Q: How does an antibody grip a site where greasy side chains lie among charged ones, many of them glutamates? The target is a bacterial lipoyl-binding domain-containing protein.

Target sequence: MAAPSDRRYTRTHVWARRGDNGDVQVGLTHVPGTYLGEAVYVELPPLDAEVAIGEPVGLIESSSAVCEVVAPVSGIIVEINPAAEHSPETITADPYGEGWLLMVRPAAPAELDSLLTCEEYERLAG

Starting Fv: VH: QVQLLESGAELARPGASVKLSCKASGYTFKRYSIQWVRQRPGQGLEWIGAIILRFNFQRYSQKFKGKATLTADTSSSTASMQLSSLASEDSAVYYCARWSELNDYWGQGTSVTVSS VL: DIQMTQSPSSLSASLGGKVTITCKANQDIFEELAWYQHKPGKGPRLLIYYADDLKSGISSRFSGSGSGRDYSFSISNLEPEDAATYYCLQSLLMRLTFGGGTKLEIK

Backbone model:
């Protein structure tokens, strides 16, 4: 599965995409799903929580494995995907679409520009 | 500044249990996992397991399941590892470490000696 | 658990020289690999994370590369303080595996 070119990436397999209002949408890449399989549980920070780039802020769990979600940018959580609670399997089934996790209002918008491009990220997969 | 201070050296007999502690300071203890690692004399580093404090969850190397038990007390910012059914091969230096994406911090190591 | 095979187990080299150490995983680890230096009486010291990112404050004489299952670590312009044991560490899925270590002697 190819990483979309419309967003930036971290080495911890998180993508970040700037939305129309400057808030940053966050989700997992396709890589965690290759070893998690179907997600069955998700824990994310509450609305209005402050997060820092590099901070472990969430947990995705399957029947056999666990994956941390590491914040790709600093800011305030302004939205949580309802599917994380109601349909957590979507996170691994459609990671770049309906499986998004969080919206972050960035404290330092320039942080997004320091993340990997899709081409740089795809080199990690070899 | 982040510091991890490990408990003092332990001398134990075969079959006994010991509890090692790792007191953290200089950061928000619950936000980060604590890893445990050992080094037997003349051997390399071995990962034992981790306690993931934000989610109150433990992970163990297959080799150490049943040998090690990881706990933490957030009120004292202290992670602990209990080693049970000690044998001579458990004689080692044991480290705790705080691990994050960009940084790690290590305790000074605790020597455990198991003698017959 | 993921297996890491580190080579060589020991190595002797001259001041000013260059050495290369390798680690091979038994599955893809997606560059979730670190390189550590460990000296007697001290805790391990992180040199490189994510296969090729040099930790702040660490000399650029240290470098890493690799992807997939195959990773390399090099020290150029060897100095006496580089004598140590070096380990790779994979961290995929919050499970850690050290390589067997490479003892470097400077002659």
């Amino acid at each position: 599965m190819a990483a979309p070119s419309d967003r930036r990436y971290t080495r911890t397999h998180v993508w970040a995409r700037r939305g129309d209002n400057g808030d940053v949408q966050v989700g997992l890449t396709h890589v965690p799903g290759t070893y998690l399989g179907e997600a069955v549980y998700v824990e994310l920070p509450p609305l209005d929580a402050e997060v820092a780039i590099g901070e472990p802020v969430g947990l995705i769990e399957s029947s056999s494995a666990v994956c941390e979600v590491v914040a790709p940018v600093s800011g305030i959580i302004v939205e949580i995907n309802p599917a994380a609670e109601h349909s957590p399997e979507t996170i691994t089934a459609d990671p770049y679409g309906e499986g998004w996790l969080l919206m972050v209002r960035p404290a330092a918008p320039a942080e997004l520009d320091s993340l990997l491009t899709c081409e740089e990220y795809e080199r990690l997969a070899g | 500044q982040v510091q991890l201070l490990e408990s003092g050296a332990e001398l134990a007999r075969p079959g006994a249990s010991v509890k090692l502690s790792c007191k953290a300071s200089g950061y928000t203890f619950k936000r980060y996992s604590i890893q445990w690692v050992r080094q037997r004399p003349g051997q390399g580093l071995e990962w034992i397991g981790a306690i993931i404090l934000r989610f109150n969850f433990q992970r163990y190397s297959q080799k150490f399941k049943g040998k090690a038990t990881l706990t933490a007390d957030t009120s004292s910012s202290t992670a602990s590892m209990q080693l049970s059914s000690l044998a001579s091969e458990d004689s080692a230096v044991y480290y705790c470490a705080r691990w994050s994406e960009l940084n790690d911090y290590w305790g000074q190591g605790t020597s455990v000696t198991v003698s017959s | 658990d993921i297996q890491m095979t580190q080579s060589p187990s020991s190595l002797s080299a001259s001041l000013g020289g260059k050495v290369t150490i390798t680690c091979k995983a038994n599955q893809d680890i997606f560059e979730e690999l670190a390189w550590y230096q460990h000296k007697p009486g001290k805790g391990p010291r992180l040199l490189i994370y994510y296969a090729d990112d040099l930790k702040s404050g660490i000399s650029s004489r240290f470098s890493g590369s690799g992807s997939g299952r195959d990773y390399s670590f090099s020290i150029s312009n060897l100095e006496p303080e580089d004598a140590a044991t070096y380990y790779c560490l994979q961290s995929l899925l919050m499970r850690l595996t050290f390589g067997g270590g490479t003892k470097l002697e400077i002659k």

A: It has to cover the nonpolar patches without stranding the charges. All structures and binding effects here are computed, not measured. Numbering runs sequentially along each chain. Binder residues are marked VH or VL, and the others belong to the target.

Q: What does VL Tyr50Gln do, in CDR-L2?

A: The tyrosine lies against Arg11 and Thr12 and hydrogen-bonds to the Arg11 backbone. Predicted affinity falls with glutamine. The complex cannot be modelled reliably, but losing a ring that lies against arginine is a plausible cause.

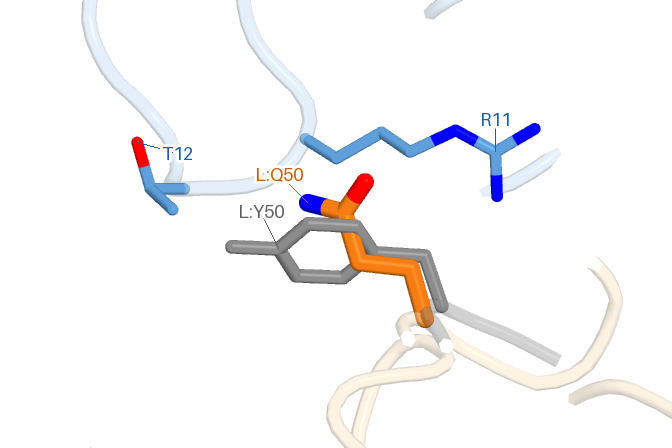
VL Tyr50Gln beside target Arg11 and Thr12, with the old side chain gray, the new one orange and target residues blue. Dashes in these pictures mark polar contacts in a single prediction; only those that persist from model to model count as bonds in the text.

Q: And VL Tyr50Lys?

A: The same ring leaves Arg11 and Thr12, and predicted affinity decreases sharply. The binding geometry is uncertain, though a positive charge beside Arg11 probably compounds the loss. The starting design remains the incumbent, the best so far.

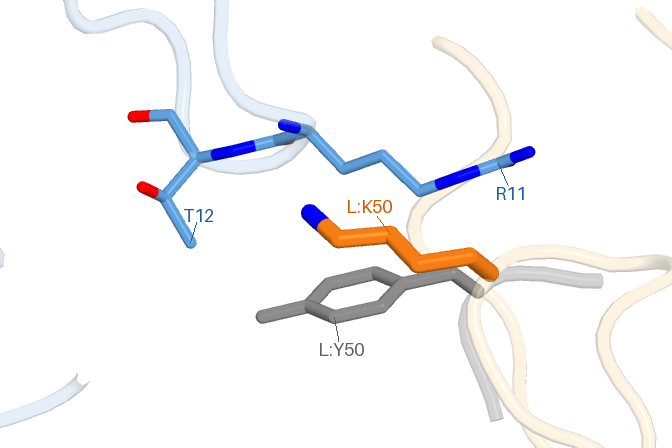
VL Tyr50Lys with target Arg11 and Thr12.

Q: What about VL Leu92Phe, in CDR-L3?

A: The leucine touches Tyr35. Predicted affinity rises substantially, making this candidate the incumbent. Phenylalanine reaches Val31 as well as Tyr35, and VL Glu32 gains a hydrogen bond to His13, although VL Tyr50 loses Thr12. The larger ring likely covers this nonpolar helix face more fully.

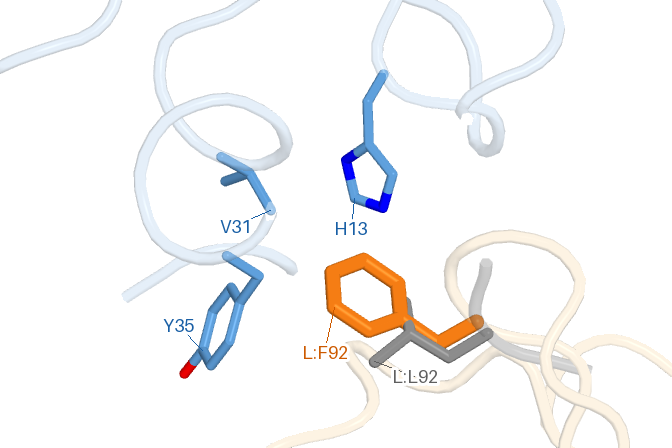
VL Leu92Phe with target His13, Val31 and Tyr35.

Q: How does VL Phe92Asp fare?

A: It removes the ring from Val31 and Tyr35, and predicted affinity falls steeply. No dependable structure emerges, but a short carboxylate would cover little and be costly to bury there.

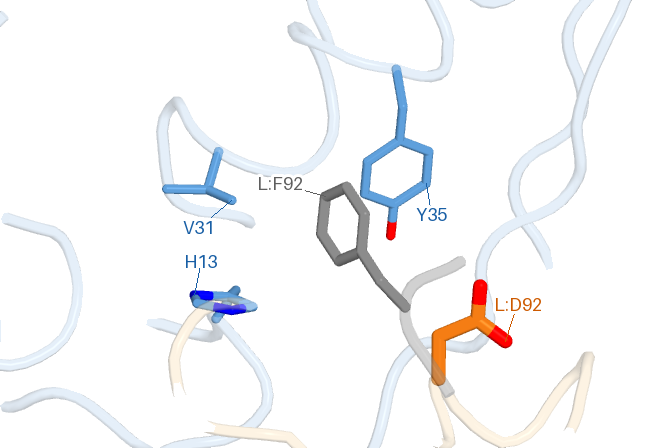
VL Phe92Asp with target His13, Val31 and Tyr35.

Q: What comes of VH Phe57Met with VL Phe92Val/Leu93Tyr?

A: In the incumbent, VH Phe57 in CDR-H2 meets Leu59 and Val66, VL Phe92 meets Val31 and Tyr35, and VL Leu93 meets Pro32, Tyr35 and Cys67. There is a large decrease in predicted affinity. The new contacts are uncertain. Shrinking VL Phe92 is a suspect, but no mutation can be blamed individually.

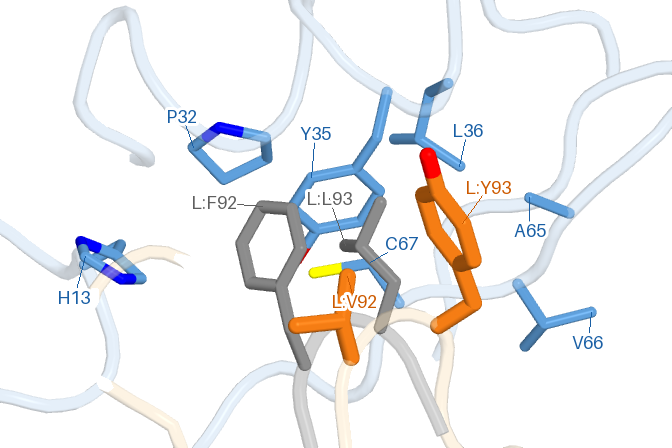
VL Phe92Val/Leu93Tyr with target Pro32, Tyr35, Leu36 and Cys67.

Q: What happens with VH Gln58Ala?

A: This CDR-H2 glutamine has no lasting contact with the target. Predicted affinity increases, and the mutation is kept. Alanine makes no lasting contact either, but VH Ile52 now touches Pro56, and VH Arg54 moves its backbone hydrogen bond from Pro56 to Glu50. The loop may settle differently, though the contacts offer no clear explanation.

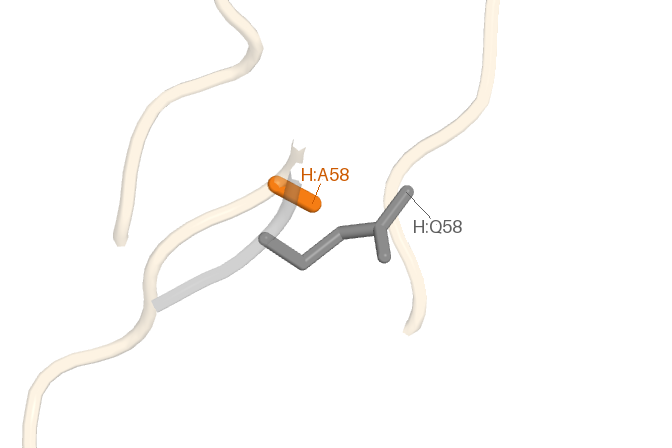
VH Gln58Ala, with no target residue close enough to draw.

Q: And VH Phe55Arg/Phe57Tyr/Arg59Phe, in the same loop?

A: VH Phe55 rests on Glu43, Leu44 and the stretch from Val57 to Leu59. VH Phe57 touches Leu59 and Val66, and VH Arg59 forms a salt bridge with Glu68. Predicted affinity rises, so all three mutations enter the incumbent.

VH Arg55 lies along Tyr41 and Leu59 and pairs with Glu61. VH Tyr57 touches Glu61 and Val66, which VH Phe59 and VH Ile52 also reach. The new ion pair and the cover over Val66 may outweigh the lost salt bridges to Glu68 and, from VH Arg54, to Glu55. This candidate alone cannot divide the credit.

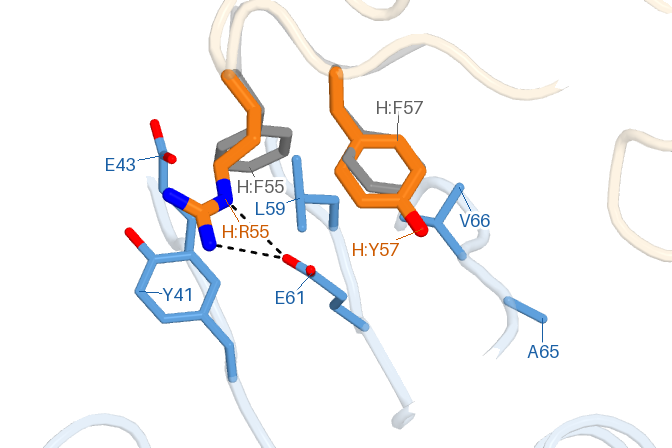
VH Phe55Arg/Phe57Tyr with target Tyr41, Glu43, Leu59, Glu61 and Val66.

Q: What follows from VH Tyr57Lys/Phe59Arg with VL Leu93Met?

A: Both VH rings touch Val66, the tyrosine also meets Glu61, and VL Leu93 now sits against Pro32, Leu36 and Cys67. Predicted affinity decreases, so the incumbent stands. The lysine forms a salt bridge with Glu61 but leaves Val66, while the arginine still touches Val66. The methionine adds Tyr35, which VL Phe30 loses. An extra ion pair perhaps cannot repay the loss of two rings, though the effects are entangled.

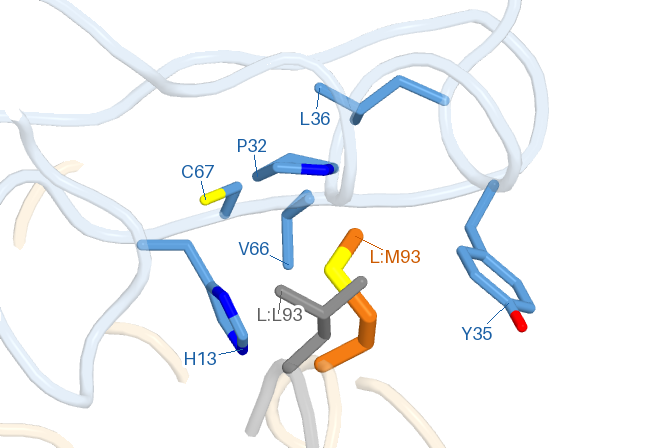
VL Leu93Met with target Pro32, Tyr35, Leu36 and Cys67.

Q: How about VH Arg31Phe/Ile52Lys/Tyr57Met?

A: VH Arg31 in CDR-H1 pairs with Glu55, VH Ile52 touches Val66 and Glu68, and VH Tyr57 touches Glu61 and Val66. Replacing them makes predicted affinity fall heavily. The model cannot place this candidate with confidence. Removing a salt bridge and putting charge beside Val66 could both contribute.

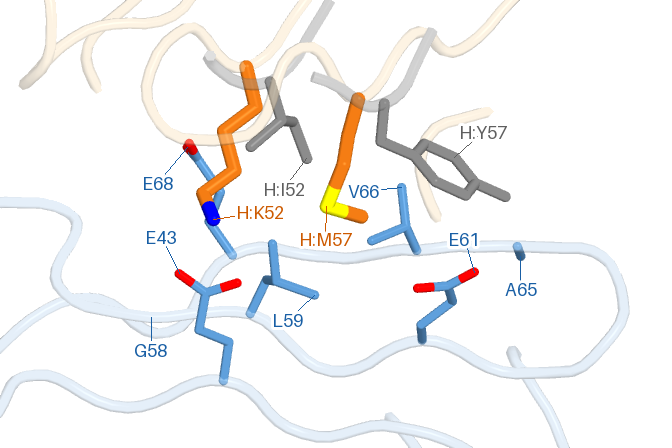
VH Ile52Lys/Tyr57Met with target Leu59, Glu61, Val66 and Glu68.

Q: What does VH Phe59Arg do alone?

A: The phenylalanine touches Val66, and without it predicted affinity decreases greatly. Arginine reaches Val66 but does not recover its earlier salt bridge to Glu68. VH Arg55 also loses its bridge to Glu61, and VL Met94 loses Cys67. In this version of the loop, the ring probably supports its neighbours as well as covering the valine. The contacts do not settle why the triple mutant containing this change suffers less.

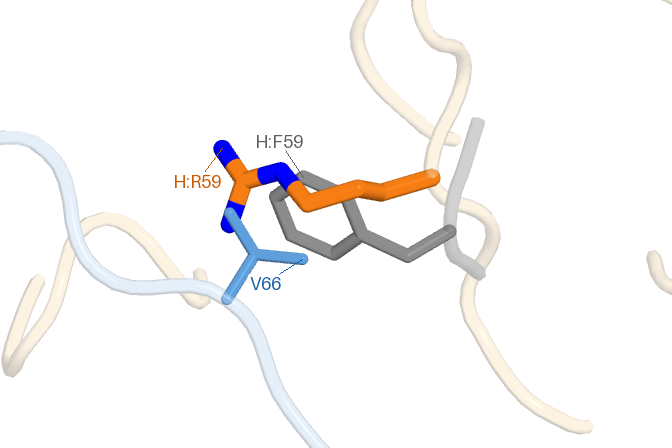
VH Phe59Arg with target Val66.

Q: And VH Trp99Tyr, in CDR-H3?

A: The tryptophan has no persistent target contact. Predicted affinity is essentially unchanged, and the mutation is not adopted. Tyrosine also stays clear of the target, so either ring seems to serve.

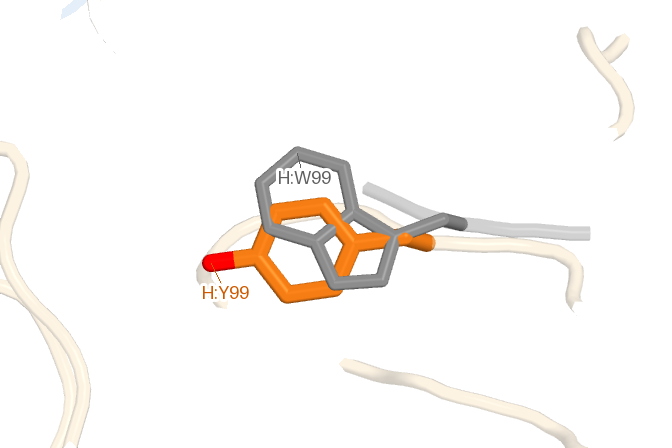
VH Trp99Tyr, with no target residue near enough to show.

Q: What is the effect of VH Arg55Gln with VL Phe30Tyr/Leu93Val?

A: VH Arg55 engages Tyr41, Leu59 and Glu61. VL Phe30 in CDR-L1 nestles among His13, Val31, Tyr35, Leu124 and Ala125, and VL Leu93 meets Pro32, Leu36 and Cys67. Predicted affinity falls a long way.

The binder shifts on the target. Glutamine touches Glu43 and hydrogen-bonds to the Val57 backbone, tyrosine loses Tyr35 and Leu124, and valine reaches only Tyr35. Salt bridges return at Glu55 and Arg11, but apparently cannot offset the thinner packing and the lost pairing with Glu61. No single culprit is isolated.

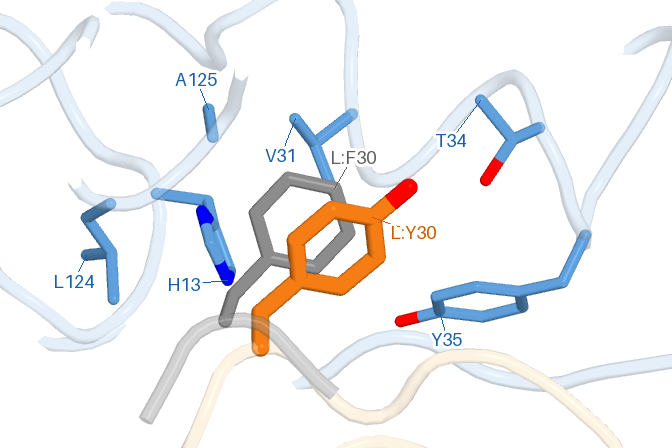
VL Phe30Tyr with target His13, Val31, Tyr35, Leu124 and Ala125.

Q: What about VL Leu93Thr?

A: Taking the leucine away from Pro32, Leu36 and Cys67 brings a decrease in predicted affinity. Threonine touches only Tyr35, which VL Phe30 loses. It is likely too short and polar to fill the leucine's place.

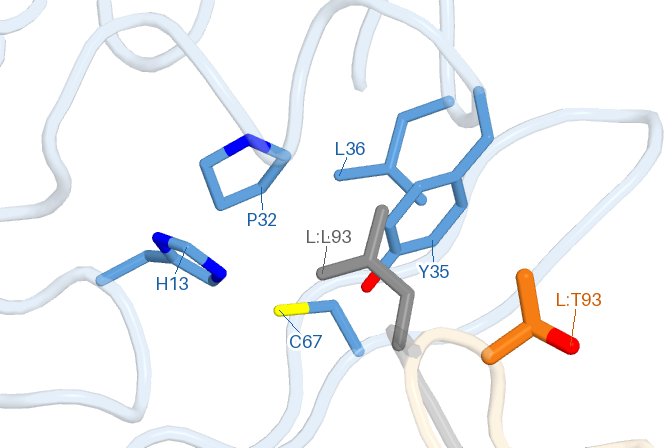
VL Leu93Thr with target Pro32, Tyr35, Leu36 and Cys67.

Q: And VH Thr28Ile, in CDR-H1?

A: The threonine makes no regular contact with the target. Predicted affinity holds about level, and the incumbent stays. Isoleucine finds no partner either, and a lost packing contact between VH Arg31 and Glu55 seems to matter little.

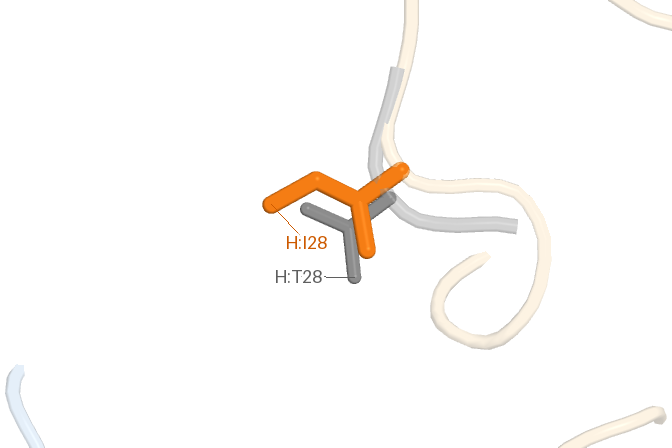
VH Thr28Ile, with no target residue within drawing range.

Q: Which design is best overall?

A: The one carrying VL Leu92Phe and VH Phe55Arg/Phe57Tyr/Gln58Ala/Arg59Phe. Its predicted affinity is far above the starting design's, and its interface is modelled with confidence.

Final Fv: VH: QVQLLESGAELARPGASVKLSCKASGYTFKRYSIQWVRQRPGQGLEWIGAIILRRNYAFYSQKFKGKATLTADTSSSTASMQLSSLASEDSAVYYCARWSELNDYWGQGTSVTVSS VL: DIQMTQSPSSLSASLGGKVTITCKANQDIFEELAWYQHKPGKGPRLLIYYADDLKSGISSRFSGSGSGRDYSFSISNLEPEDAATYYCLQSFLMRLTFGGGTKLEIK

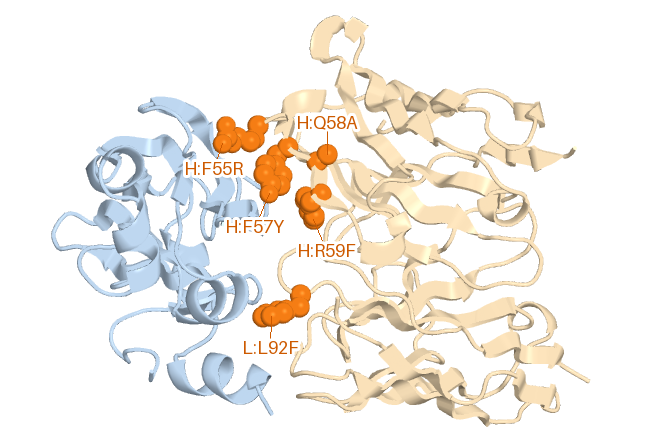
The whole final complex, with the target pale blue, the binder pale orange and side chains that differ from the start as orange spheres.

Q: So what does this target want from a binder?

A: The predictions favor nonpolar cover on two patches. Around Val31, Tyr35 and Leu36, that means phenylalanine at VL 92 and a full-length hydrophobic side chain such as leucine at VL 93, alongside VL Phe30. Around Val66, it means VH Phe59, accompanied by VH Ile52 and VH Tyr57.

They also favor VL Tyr50 against Arg11, and alanine over glutamine at VH 58. Complementary charges frame the patches, with VH Arg55 at Glu61, VH Arg31 at Glu55 and VL Glu31 at Arg11, although none is tested alone. The changes to avoid are shortening the nonpolar side chains and trading the contacting rings at VL 50, VL 92 or VH 59 for charges.